# Side-chain changes in a minibinder against a MaoC/PaaZ domain

The target is a MaoC/PaaZ C-terminal domain-containing protein from Gammaproteobacteria. Its site combines an exposed strand edge with a neighbouring helical surface, which the 93-residue binder met with a strand and two helices. All structures and binding outcomes here were computed, not measured.

Target sequence: MLPFDTPITHTVTTRLSQADFDQFARLSGDDNPIHVDPIFAASTVFGATVSHGMLLFSLVRGVVQQHFPNSRLRHQDLMFANPAYADETLTIQLRSMPATPSSLTLNTEIRKANGTLCLEGQCTLTLPTEDLA

Starting binder: MRFRFSFEIDEEDGNLILRFNGGVVAEANISDFSDDDKENIRERAEELYEFFFRFLGEDDPPTEEDIIEFKYILYFIFFFNKFNFFFFPLFFF

A model of the two together, with the target as the first chain:
Amino acid sequence: MLPFDTPITHTVTTRLSQADFDQFARLSGDDNPIHVDPIFAASTVFGATVSHGMLLFSLVRGVVQQHFPNSRLRHQDLMFANPAYADETLTIQLRSMPATPSSLTLNTEIRKANGTLCLEGQCTLTLPTEDLA
Amino acid sequence: MRFRFSFEIDEEDGNLILRFNGGVVAEANISDFSDDDKENIRERAEELYEFFFRFLGEDDPPTEEDIIEFKYILYFIFFFNKFNFFFFPLFFF
């Protein structure tokens, strides 16, 4: 039985390489040169390739599914604050909000090692019915 | 400036709603996808799951439940790519 008023925090650290950007471009069909063409990206204000926003969202989904298997996504709110460059250390954090027995709300964020916010959001999940212990 | 998106999923009806800064910018139903599109999305959900679990230290093949959850990400990406022609700079971040 989960205590519904107790906050829970999950933290995962990872990195994304240029090869990861390239693979996600193939998987998603989003091959915008800002993500996959270093020569093009060098000419932009970013100066180098940046992660897809949906790749960052997909990292959040992976961590959610790891910690809340069998949950179902109903709503996701996302704010993309700063770009994530290849080979930067990224910290993904989930923080629970008070919820009903069948529903859970998580604050979701991705930050760089220096604390810079890349992605901030909130998701609402439906949970499978739990047996009382 | 800040770019805020929200995604709503109604699994019972199959409705997908995309909002940008509070306004609905796209709406679709998964029944609108062809059988070929749905099969392509399923296959890519398996690849996407394996991709993410590589980053999280898990290499096991996806379960049926995992695929169900990851297919909604691909529905949003696929749906969003069809829409993205009107919002060119949105994913430079």

The binder's strand paired with the target's R74 to F80. Its first helix lay along target F24, L55 and L59, and its second crossed target M54, R61 and Q65. Each mutant was compared with the parent sequence, the best design up to that point. All changes are in the binder.

## R2P+R44K+F92Y

This mutant's predicted engagement with the target faded. P2 still touched target M79 and K44 settled against target L27, but the more polar Y92 left target I34 and only grazed F46. Binder F51 also lost target F24 and L27, so thinner hydrophobic packing may have been responsible.

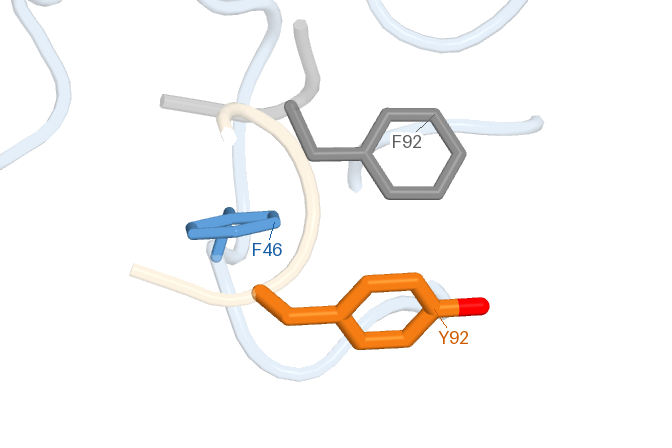
F92Y near target F46, with the old binder laid onto the new pose (old side chain gray, new orange, target blue). Only one of the repeated predictions is pictured each time, with dashes for its possible hydrogen bonds; the text goes by what most predictions agree on, which may be fewer bonds.

## F7Y+L56F+I73E+F91L

Relative to the parent sequence, the predicted interaction was far weaker, with no reliable pose. Binder F7 had rested on target Q76 and L78, L56 on target G62 and V63, and I73 on target F57 and R61; F91 was marginal. Added polarity at 7 or 73, or bulk at 56, could each have disrupted the fit.

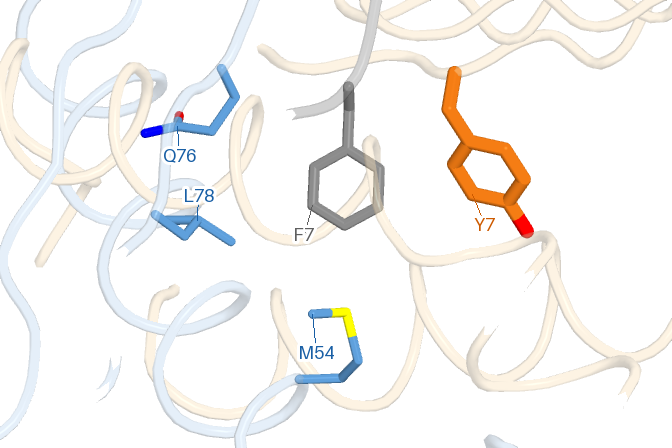
F7Y laid onto the earlier pose, beside target M54, Q76 and L78.

## S6V+E8D+F51G

The short version: likely much worse binding, and the model could not place the binder with confidence. S6 and E8 had touched target D77 and H75, while F51 had spanned target D20, Q23, F24, L27 and L55. Glycine removes that whole side chain and destabilizes helices, making it the likeliest cause.

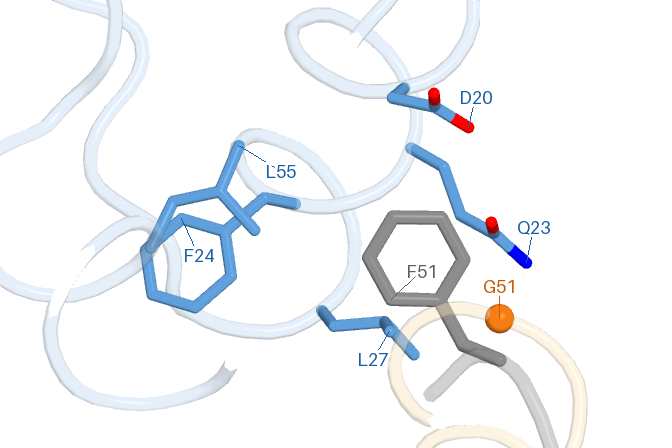
F51G with target D20, Q23, F24, L27 and L55.

## F5V+R44I+F55L+F92V

Put simply, this mutant was predicted to stick less tightly. V5 kept its backbone bond to target L78, and I44 packed against target L27. L55 traded target D20 for a backbone hydrogen bond to T14, while V92 moved from target I34 and F46 to F80. Shrinking three aromatic side chains together may have buried less surface.

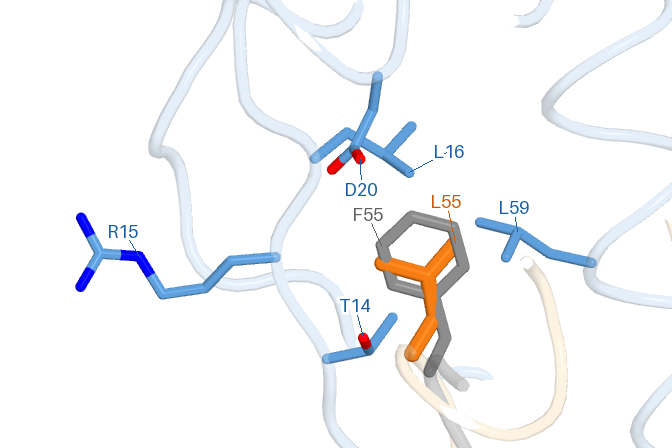
F55L among target T14, L16, D20 and L59.

## F5W+F7L+F91W

In the modelled complex, these changes were roughly affinity-neutral. W5 and L7 preserved the backbone bonds to target L78 and Q76, which need no particular side chain. L7 gave up the packing that F7 had made there, perhaps offset by W91 reaching target F46.

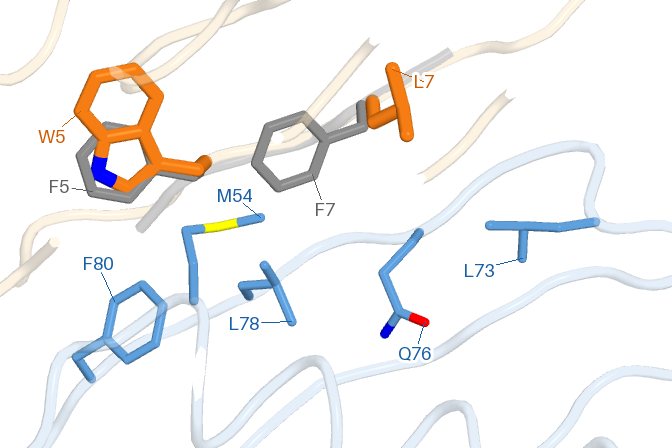
F7L and F5W beside target Q76, L78 and F80.

## R4I+L48F+E69Q

Following these changes, the target was expected to be bound about as well as before. I4 and Q69 lost salt bridges to target D77 and R61, while F48 extended from target F24 to L27. The charge pairs may have been worth little, as is common where water competes for them.

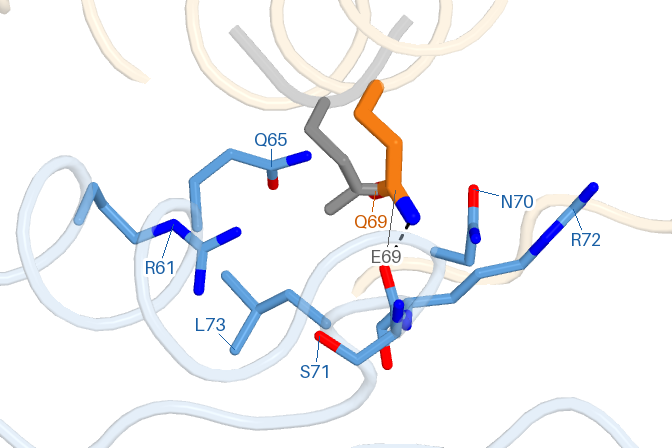
E69Q near target R61, Q65, R72 and L73.

## E8D+E11W+F91G

Engagement with the target likely weakened. D8 and the G91 backbone hydrogen-bonded to target H75 and H35, respectively. W11 lost the salt bridge to target R74, though binder D10 took it over. That bridge had also vanished in neutral mutants, so the contacts offered no clear explanation, and the starting design remained the parent sequence.

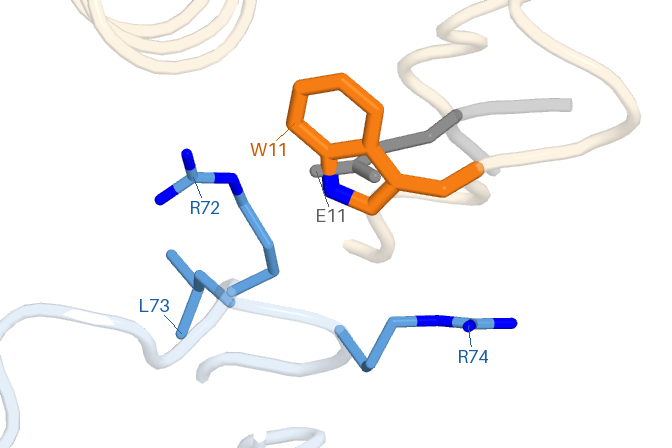
E11W beside target R72, L73 and R74.

## F52M+N81Q+L90K

Relative to the parent sequence, the predicted interaction was far stronger, and all three changes were carried forward. M52 held target S58 and L59 but no longer L55. Q81 kept the hydrogen bond to the backbone of target S28, and position 90 still had no stable contact.

Binder L48 and L56 newly reached target S58 and Q66. Flexible methionine may have let the first helix seat better than a rigid ring did, although its effect was not isolated.

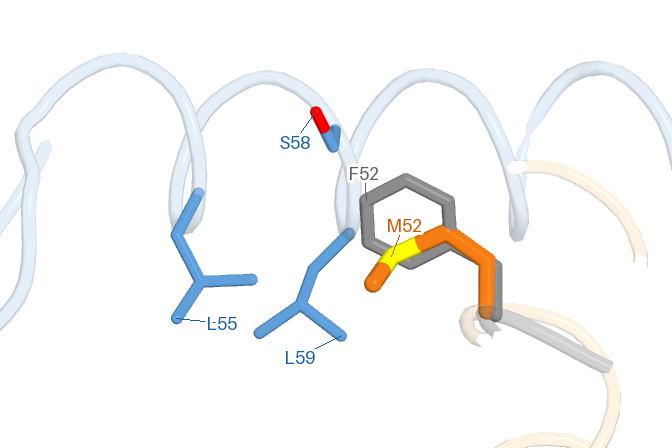
F52M against target L55, S58 and L59.

## R2P+F53S+F55L+F80W

The short version: likely better binding, and this mutant became the parent sequence. P2 stayed on target M79, while S53 gave up contact with target G62 and Q66. L55 left target D20, kept L16 and L59, and gained a backbone bond to T14. The larger W80 reached target F80 as well as M54, plausibly covering more hydrophobic surface.

R2P and F55L had both appeared in weaker mutants, so a group's outcome need not apply to each member.

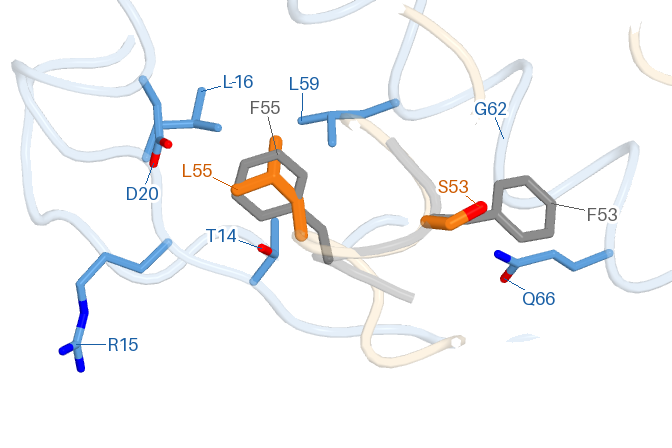
F55L and F53S with target T14, L16, L59, G62 and Q66.

## M52F+F70L+F92M

Put simply, this mutant was predicted to hold far less tightly. F52 added target F24 to its contacts, but L70 lost the packing on target R61, G62 and Q65, and M92 shifted from target F80 to N32. Binder F7 also lost packing on target F57 and Q76. The result fitted a preference for methionine at 52, though losing the ring at 70 could equally explain it.

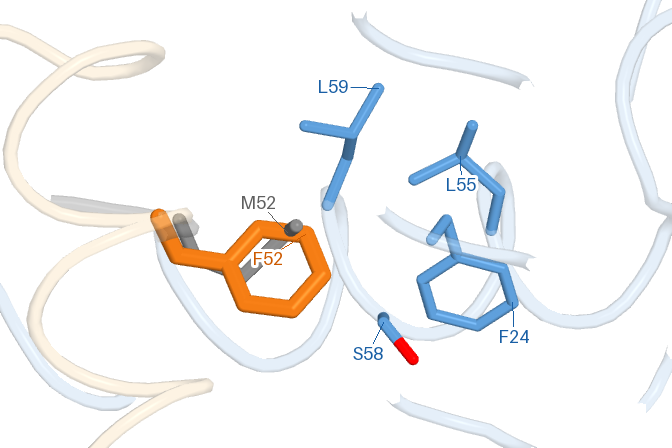
M52F among target F24, L55, S58 and L59.

## F5L+L48V+D66N+F92Y

For the modelled complex, this set left affinity about level. L5 reproduced the contacts with target L78 and F80, and the shorter V48 retained only target L27. N66 lost a hydrogen bond to target Q65, and Y92 moved to target F46. Smaller hydrophobic residues thus seemed acceptable at 5 and 48.

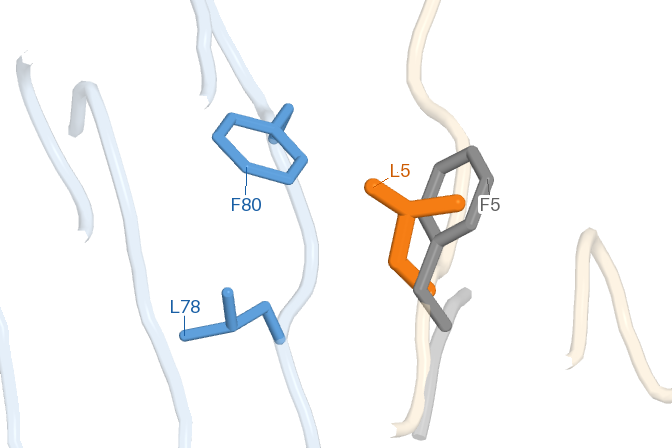
F5L beside target L78 and F80.

## F7W+F51Q+E69Y

Following these changes, the target was expected to be bound far worse. W7 kept its strand pairing but lost target F57. Q51 hydrogen-bonded to the backbone of target D20 and left F24, while Y69 lost the salt bridge to target R61. Since that bridge had been expendable, polarity at 51 or crowding at 7 seemed likelier causes.

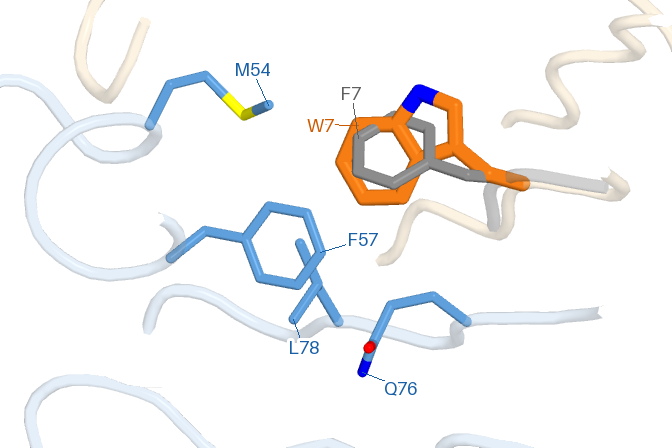
F7W with target M54, F57, Q76 and L78.

## E47A+E69A+F92E

The mutant's predicted engagement stayed about steady. Position 47 still only brushed target L27, and A69 kept just its contact with target Q65. E92 touched target I34 but sat near the like-charged D30. Neither the glutamate at 69 nor the ring at 92 appeared essential.

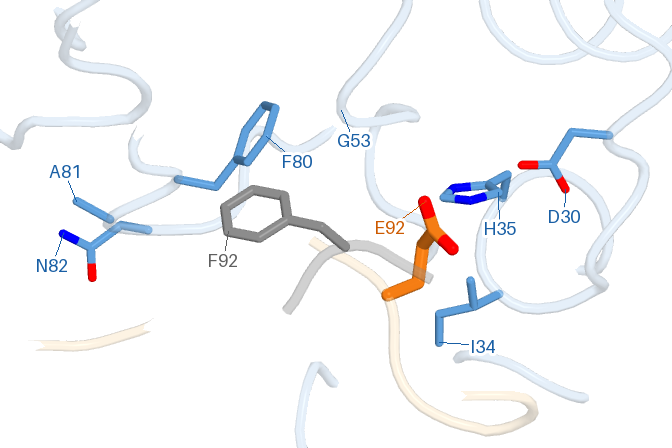
F92E near target D30, I34 and F80.

## R4F+E65Q+F70Y

Against the parent sequence, the predicted interaction was neither clearly stronger nor weaker. F4 lay on target M79 as arginine had, and binder Q65 remained peripheral. Y70 lost target R61 and G62 but kept Q65, so the retained ring may have supplied enough packing.

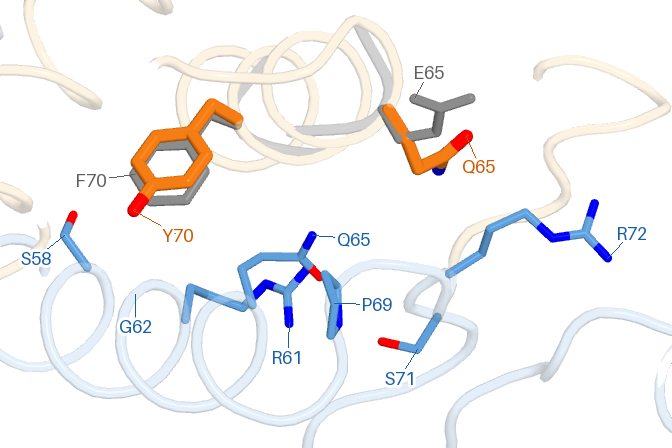
F70Y and E65Q near target R61, G62, Q65 and R72.

## S6V+F51A+E69Q+I73G

The short version: likely much worse binding. V6 added target D77, and Q69 lost the bridge to target R61. A51 withdrew from target D20 and F24, while G73 left target R61 and only skimmed F57. Truncating a hydrophobic side chain in each helix probably left gaps, and glycine may also have loosened the second helix.

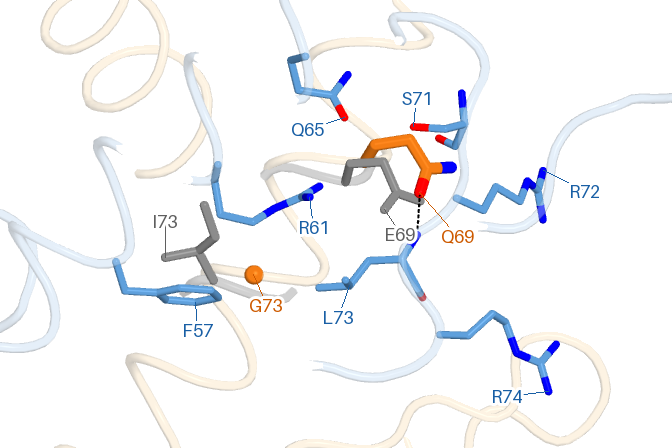
E69Q and I73G with target F57, R61, Q65 and R72.

## I77V+K90E+F92L

Put simply, this mutant was expected to stick much as before. V77 lost target F24 but kept S28 and M54, apparently enough for a conservative trim. E90 only grazed target F46, and L92 made no lasting contact, suggesting that this loop contributed little.

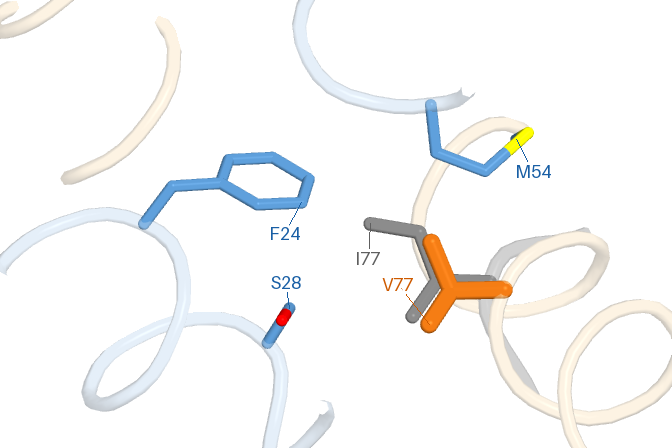
I77V beside target F24, S28 and M54.

## F51V+R54W+K90E

In the modelled complex, these changes were about neutral for affinity. V51 touched only target Q23, W54 lost the polar bonds to target D20 and Q23, and E90 stayed clear. Position 51 therefore did not strictly need a ring. Valine may have kept enough nonpolar bulk where glycine, alanine and glutamine had not, or W54 may have compensated in a way the contacts did not show.

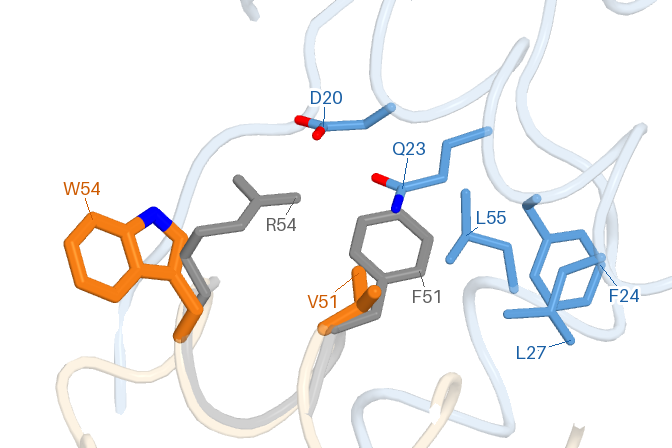
F51V and R54W near target D20, Q23 and F24.

## The best design and the target's preferences

The best design carried R2P+F52M+F53S+F55L+F80W+N81Q+L90K. It was predicted to bind far better than the start, with a confidently modelled interface.

Final binder: MPFRFSFEIDEEDGNLILRFNGGVVAEANISDFSDDDKENIRERAEELYEFMSRLLGEDDPPTEEDIIEFKYILYFIFFWQKFNFFFFPKFFF

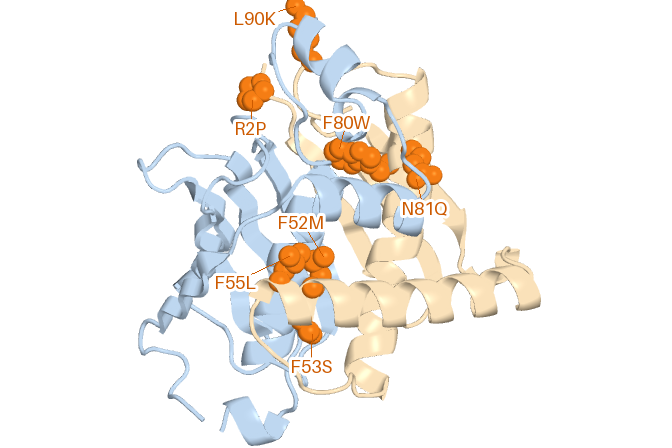
The final complex, with the target pale blue, the binder pale orange and changed side chains as orange spheres.

The predictions favored backbone pairing from binder positions 5, 7 and 9 to target L78, Q76 and R74. Position 5 accepted phenylalanine, tryptophan or leucine. Position 7 suited phenylalanine or leucine, whereas tyrosine and tryptophan appeared only in much weaker mutants.

On the helices, they favored nonpolar side chains at binder 48 and 51 near target F24 and L27, methionine at 52 and leucines at 55 and 56 around target L59. They also favored an aromatic at 70 against target Q65, isoleucine at 73, isoleucine or valine at 77, and tryptophan at 80 over target M54 and F80. The salt bridges and the loop at binder 90 to 92 seemed more negotiable.

The predictions argued most against tiny or polar residues at binder 51 and 73, and against M52F together with F70L. Every change was tested in company, so these position-level preferences remain inferences.